# A minibinder against Smittium YybD

Target, the UPF0039 protein YybD from Smittium (possibly a single domain of it): MSDIRKSLKLILAKTQEELDQGAKVRSIVLTTEMGFDVASQIDEKDSISKYVLATITTPENKTIPIGSLRLYRYSPKVVKIGRVAVLKDYRSLGVGKEMMLFAEDFIWNYDEYAGVEEIGLNSVFEKQEFYKKLGYHTVGDMFLEENHPHIYMARHRPLHPY

Starting binder, 75 residues: SREEQEAANRRVLDRLDALLAANPGRPTVPIQVILRRGGIERVFDFPRIARTPAARAKLLAFLQRKQARGFRIIN

Predicted starting complex, target first:
Amino acid sequence: MSDIRKSLKLILAKTQEELDQGAKVRSIVLTTEMGFDVASQIDEKDSISKYVLATITTPENKTIPIGSLRLYRYSPKVVKIGRVAVLKDYRSLGVGKEMMLFAEDFIWNYDEYAGVEEIGLNSVFEKQEFYKKLGYHTVGDMFLEENHPHIYMARHRPLHPY
Amino acid sequence: SREEQEAANRRVLDRLDALLAANPGRPTVPIQVILRRGGIERVFDFPRIARTPAARAKLLAFLQRKQARGFRIIN
């Protein structure tokens, strides 16, 4: 069995093809698997958002998209990470962690984000422990979004960037 | 090794310097850095590196911080 992680590649999507690949992953996970409405995945924030794309190369030398997330500049001090998705067959391999760390590297190191003090996200309630292990803490109470429990979680700019 | 890390940093900075020299009218230039650790590639596209000593030093510090965490520059 090849180690799929040995072919994992993380990019900030730049081309329409890369954006489409990420959107397909998010649709499979968030709509087909989790039941969120397709319309809730498309909003006015998309035009000012950035997207991470995770791909692998199969043993047949075919590159396929397996993960994605969105970075949205919510305010001068806050970037929100959302729409975090990893295809079911590729979970528990650290892909989600790697995508989050990669996204945080952009936020903490790019000049565009120099004023950002907080990264926030609306976690699906059952995913809280994943984000807590990455240094996020819960803020406020559970709420419903499209009839699924969510909770806001945040992480603050480290004293020294990674 | 330390020599390999320093050589990789020089390659990135040489590419930056060459882009700046080739584009004297541009206030910034883009540079791509690909980092690998544990077989995983991470493509950092810095879209606007300013032509200042401070911007150059910031890029180098980023490279050095990642190298200290076990990443290797592969381009």

The site combined a strand, a helical face and nearby loops. The binder's second strand paired with the target's backbone at Leu8 and Leu10, and its side chains reached target Glu98, Phe102, Asp105, Phe106 and Tyr110. The binder's second helix met target Asp105, Asn109, Asp111 and the chain end at Pro161 and Tyr162.

All structures and outcomes here were computed, and none was measured. Each design applied one or more swaps to the best design so far, called the reference, which at first was the starting binder.

## The binder's second strand and second helix

The first design was Val43His + Lys58Leu. Binder Val43 lay against target Lys9 and Ile11 and made a backbone hydrogen bond to Leu10, while binder Lys58 formed a salt bridge with target Asp111. Introducing the pair decreased predicted affinity. His43 kept the valine's contacts, but Leu58 found no lasting partner. The lost salt bridge was a plausible cause, though neither swap was tried alone.

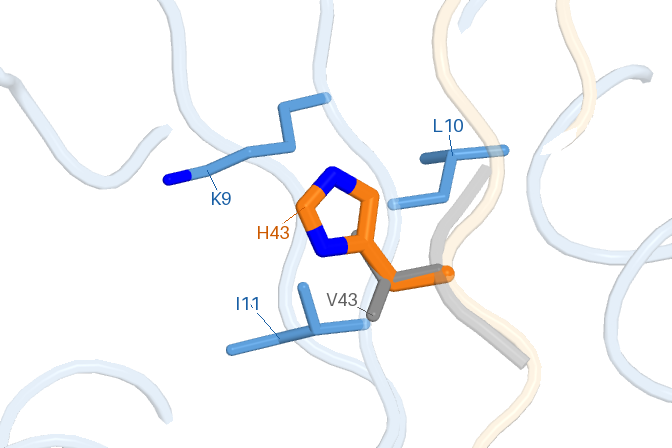
Val43His beside target Lys9, Leu10 and Ile11, with the old side chain gray, the new one orange and the target's residues blue. The close-ups each come from a single predicted structure, whose polar contacts are dashed; the text follows the consensus of the predictions, so the two can differ.

Arg65Glu replaced a binder helix residue that hydrogen-bonded to target Asn109 and to the backbone of Pro161 and Tyr162, also resting against those last two. Were it adopted, the target was expected to be held about as tightly, and the reference stayed. Glu65 made no consistent contact, and binder Glu41 came away from target Lys9. The arginine's many interactions seemed to add little overall, perhaps because water competes well for exposed hydrogen bonds.

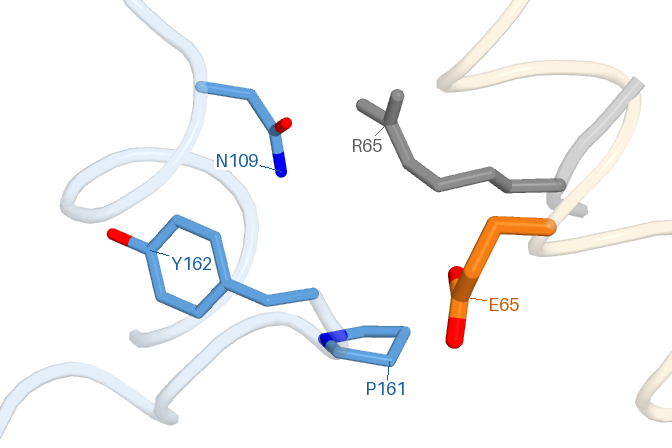
Arg65Glu with target Asn109, Pro161 and Tyr162.

Ile40Tyr changed the binder strand residue that sat against target Arg5, Leu8 and Glu98. Once it was made, the modelled grip was far looser than the reference's. The complex could not be placed with confidence, so there were no reliable new contacts to read. A long, rigid ring may have been too much for the space isoleucine filled.

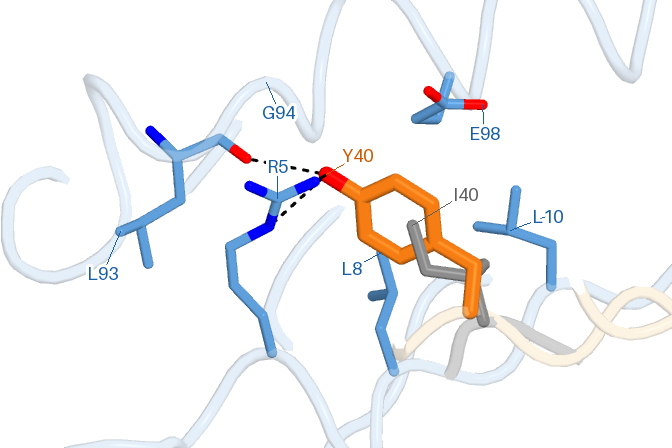
Ile40Tyr among target Arg5, Leu8, Leu10, Leu93, Gly94 and Glu98.

Val43Phe returned to the binder position over target Lys9 and Ile11. Compared with the reference, it was predicted to preserve affinity and was not kept. Phe43 retained that packing and the backbone bond to Leu10. Binder Arg69 gained contact with target Tyr162, while binder Glu41 and Asp45 stopped packing against target Lys9 and Lys14, respectively. This side of the strand apparently had room for a ring without rewarding it.

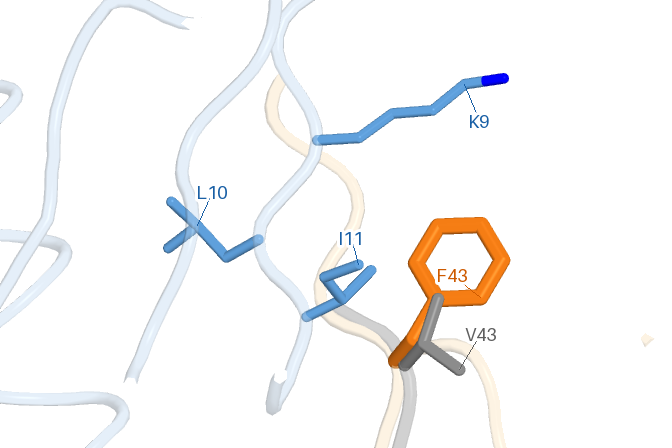
Val43Phe with target Lys9, Leu10 and Ile11.

## Around target Asn109 and Tyr110

Next came Phe46Val, where the binder's strand laid an aromatic ring against target Tyr110. The result was a looser predicted binder than the reference. Val46 only grazed the tyrosine, and binder Ile40 lost contact with target Arg5. Valine is hydrophobic too, but probably could not replace the ring's broad contact surface.

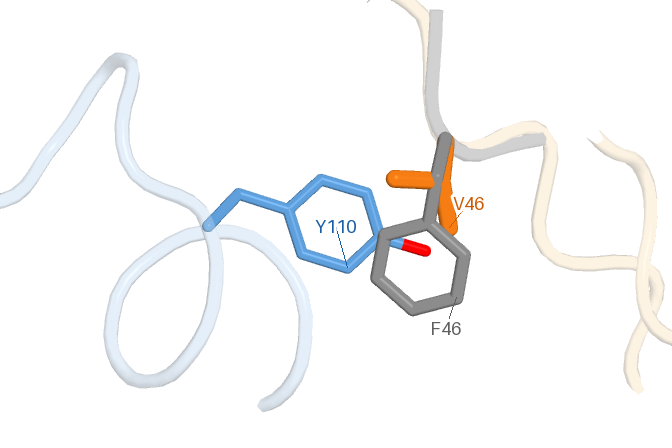
Phe46Val beside target Tyr110.

Phe62Asn altered the binder helix residue that covered target Asn109. Introducing it sharply decreased computed affinity. Asn62 hardly reached Asn109, and binder Arg65 lost its hydrogen bond to the same residue, although binder Arg69 gained a salt bridge with target Asp105. A polar target residue evidently did not require a polar partner: the ring likely buried surface and helped seat the helix.

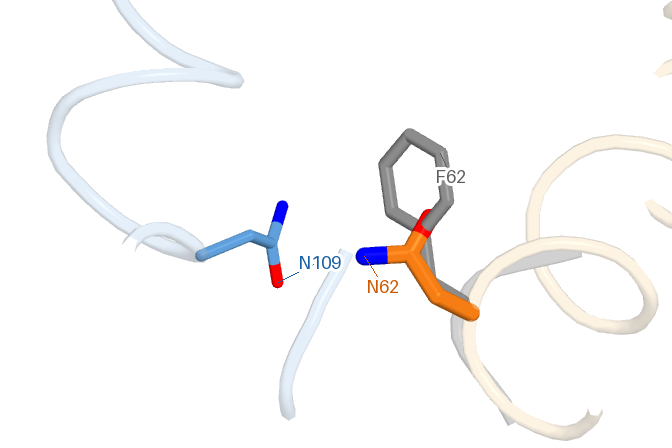
Phe62Asn beside target Asn109.

Phe46Val + Arg65Lys combined the swap facing target Tyr110 with one at the binder arginine that engaged target Asn109, Pro161 and Tyr162. With both adopted, the target was expected to be held far more weakly. Val46 again skimmed Tyr110, Lys65 only brushed Pro161, and binder Lys66 gained packing against target Asp105. The drop exceeded that of Phe46Val alone, even though Arg65Glu had been tolerated. The arginine may have mattered more once position 46 was weakened.

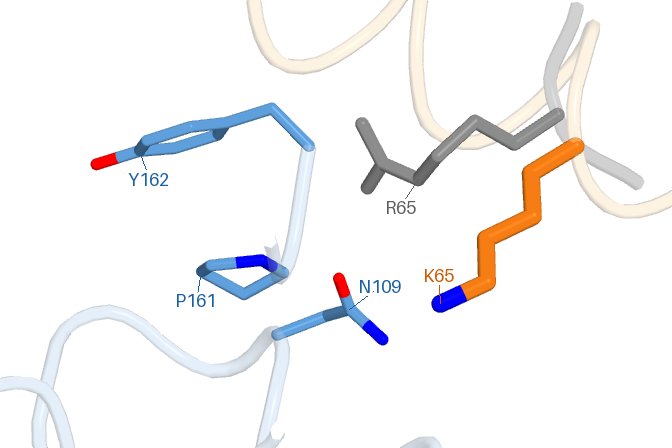
Arg65Lys with target Asn109, Pro161 and Tyr162.

## Along the paired strands

In Ile40Val + Glu41Arg, the binder's isoleucine had touched target Arg5, Leu8 and Glu98, while its glutamate had leaned on target Lys9 and made backbone bonds to Leu8 and Leu10. Once both were made, the modelled grip was about as tight, leaving the reference in place. Val40 exchanged its contact with Glu98 for one with Leu10. Arg41 kept the backbone bonds and the packing, despite bringing positive charge near Lys9. The pairing itself seemed more important than charge at 41, though the swaps could have offset each other.

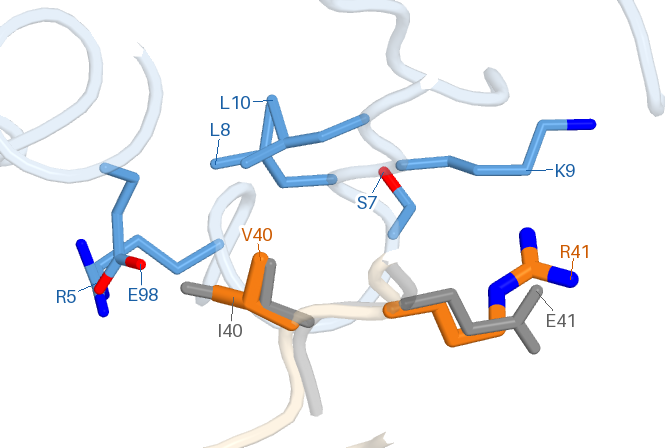
Ile40Val + Glu41Arg with target Arg5, Ser7, Leu8, Lys9, Leu10 and Glu98.

Phe46Ser + Lys58Arg changed the binder's ring against target Tyr110 and its salt bridge partner for target Asp111. Compared with the reference, the pair was predicted to reduce affinity. Ser46 still touched Tyr110 and Arg58 kept the bridge, while binder Glu41 lost contact with target Lys9. Given the Phe46Val result, the missing ring was the likelier cause, but this design could not separate the two.

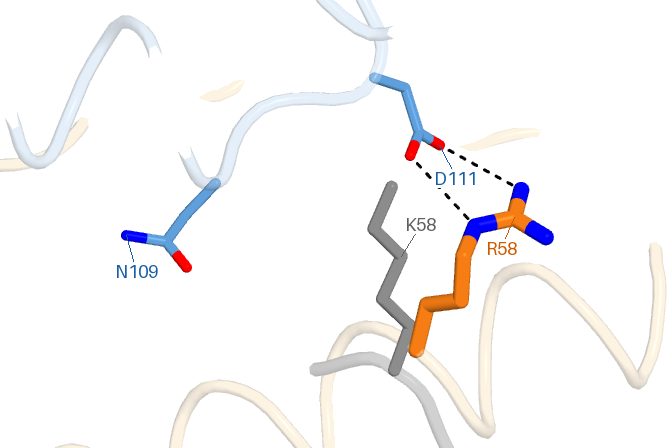
Lys58Arg with target Asn109 and Asp111.

Glu41Tyr + Asp45Tyr replaced two acids on the binder's strand. Glu41 paired with target Leu8 and Leu10 and touched Lys9; Asp45 packed and formed a salt bridge with target Lys14, and its backbone hydrogen-bonded to Tyr110. This design was a far looser predicted binder than the reference. No trustworthy bound arrangement emerged. Trading both acids for bulky rings near target lysines may have disrupted the pairing, with each swap's share unknown.

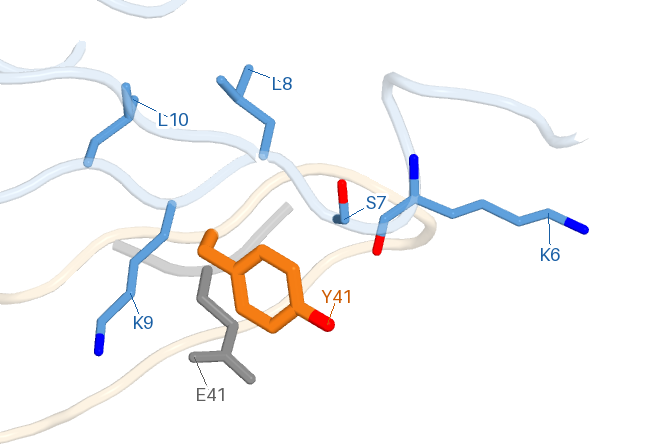
Glu41Tyr, laid onto the earlier design's pose, with target Lys6, Ser7, Leu8, Lys9 and Leu10.

Arg42Tyr replaced a binder strand residue that formed a salt bridge with target Glu98 and lay against Phe102. Introducing it increased predicted affinity, and this design became the reference. Tyr42 packed against target Leu10, Glu98 and Phe102 and hydrogen-bonded to Glu98. Tyrosine appeared to suit this mixed surface, offering a ring to the hydrophobic residues and a hydroxyl to the acid.

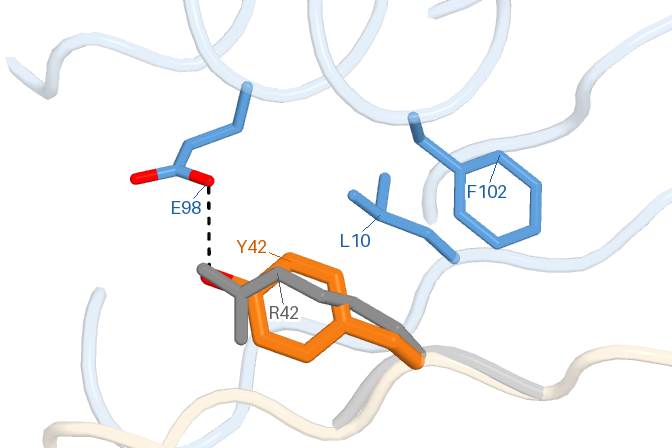
Arg42Tyr with target Leu10, Glu98 and Phe102.

## The strand's end and the following loop

Arg48Asp reversed the charge of a binder loop residue that formed a salt bridge with target Glu112. Were it adopted, the target was expected to be held about equally tightly, so the Tyr42 design remained the reference. Asp48 lost the bridge and made only glancing contact with target Asp111. A charge pair on a presumably exposed loop seemed to be worth little.

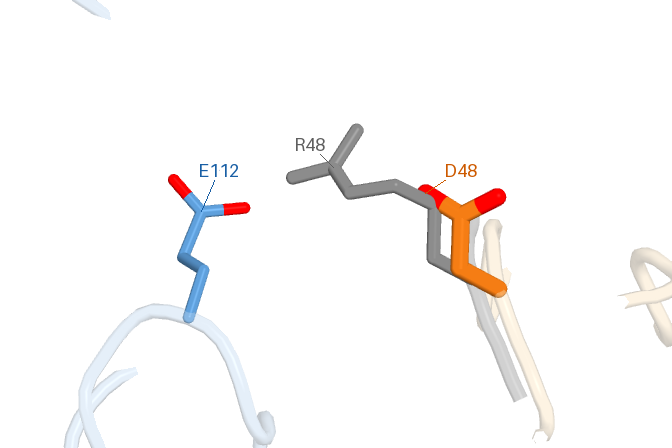
Arg48Asp near target Glu112.

Asp45Trp changed the binder acid that packed against target Lys14 and formed a salt bridge with it. Once it was made, the modelled grip was looser than the reference's. Trp45 still lay against Lys14, but the salt bridge and the backbone bond to target Tyr110 were gone. Added bulk apparently could not replace those polar interactions, in keeping with the earlier design containing Asp45Tyr.

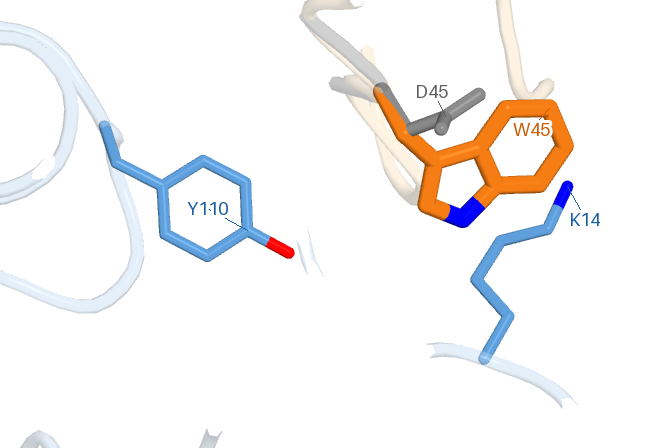
Asp45Trp with target Lys14 and Tyr110.

Pro47Arg replaced a binder loop residue resting on target Tyr110. Compared with the reference, it was predicted to preserve affinity and was not carried forward. Arg47 gave up that packing and sat near the like-charged target Lys50. Both changes looked unfavorable, so the contacts did not explain the tolerance.

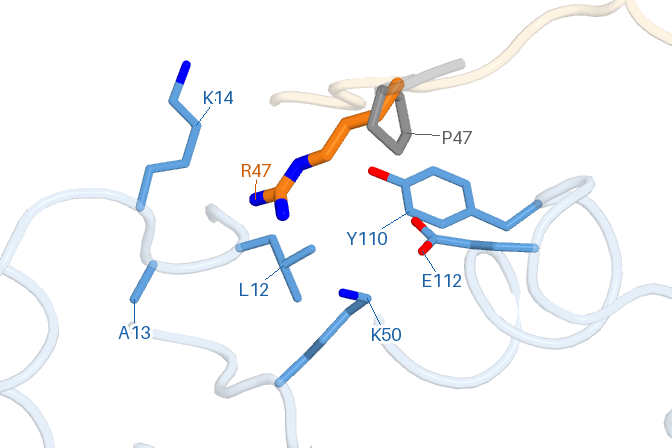
Pro47Arg with target Leu12, Ala13, Lys14, Lys50, Tyr110 and Glu112.

## The target's helical face and Asp111

Tyr42Phe removed only the hydroxyl from the binder ring that touched target Leu10, Glu98 and Phe102 and hydrogen-bonded to Glu98. It gave a looser predicted binder than the reference. Phe42 kept Leu10 and Phe102 but lost Glu98 altogether. Since both arginine and tyrosine had engaged that acid, the position seemed to need a hydrogen bond donor as well as good packing.

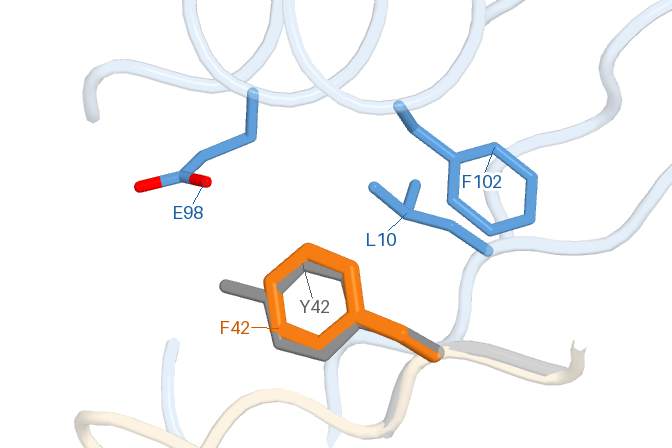
Tyr42Phe with target Leu10, Glu98 and Phe102.

Phe44Ala removed the mid-strand binder ring that lay against target Phe102 and Asp105. Introducing it greatly decreased computed affinity. Ala44 made just marginal contact with target Tyr110, and binder Arg65 lost its bond to the backbone of target Pro161. The methyl group probably left a hollow in the middle of the interface.

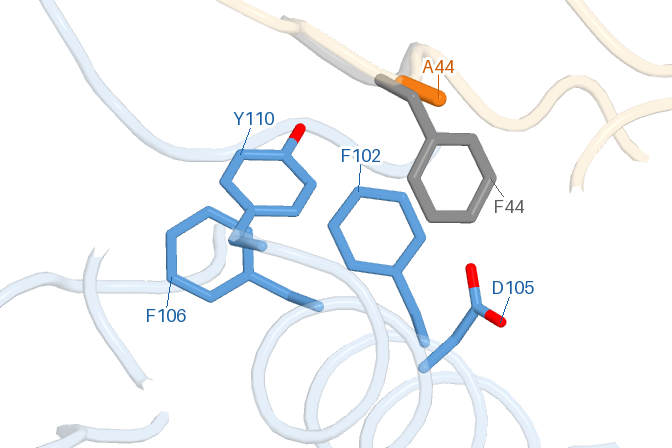
Phe44Ala with target Phe102, Asp105, Phe106 and Tyr110.

In Ala50Pro + Lys66Met, the binder's loop alanine had made no persistent target contact, while its helix lysine had formed a salt bridge with target Asp105. With both adopted, the target was expected to be held more tightly, and this design became the reference. Pro50 rested on target Asp111 and Met66 on Asp105. Binder Arg69 took over the salt bridge to Asp105, and binder Phe46 gained contact with target Phe106. Proline may have stiffened the loop while methionine added nonpolar packing, but neither was tested alone.

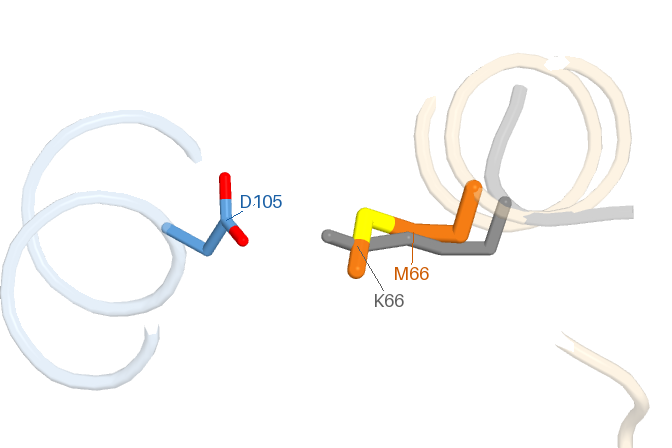
Lys66Met beside target Asp105.

## The whole interface

The best design carried Arg42Tyr + Ala50Pro + Lys66Met. It was predicted to bind far better than the starting binder, with a confidently modelled interface.

Final binder: SREEQEAANRRVLDRLDALLAANPGRPTVPIQVILRRGGIEYVFDFPRIPRTPAARAKLLAFLQRMQARGFRIIN

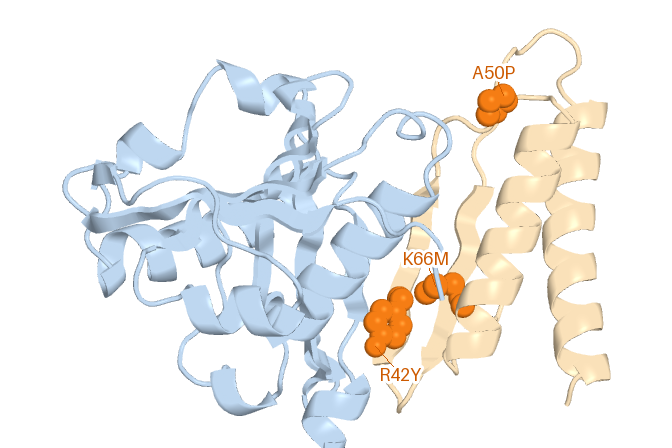
The final complex, with the target pale blue, the binder pale orange and the side chains that differ from the start as orange spheres.

The predictions favored a binder strand paired with target Leu8 and Leu10 and presenting aromatic side chains to the neighboring surface. Binder position 42 did best with tyrosine, which packed on target Leu10 and Phe102 while bonding to Glu98. Phenylalanine was favored at 44, against target Phe102, Asp105 and Phe106; at 46, against Phe106 and Tyr110; and at helix position 62, over Asn109.

They also favored a compact aliphatic residue at binder position 40, an acid at 45 facing target Lys14 and, less certainly, a base at 58 facing target Asp111. Pro50 and Met66 were supported as a pair, with binder Arg69 meeting target Asp105. Binder positions 43, 47, 48 and 65 each tolerated a substantial swap, although changing 65 alongside a weakened 46 was costly. The predictions argued against shrinking the rings at 44, 46 or 62, dropping the hydroxyl at 42, and placing bulky aromatics at 40 or 45.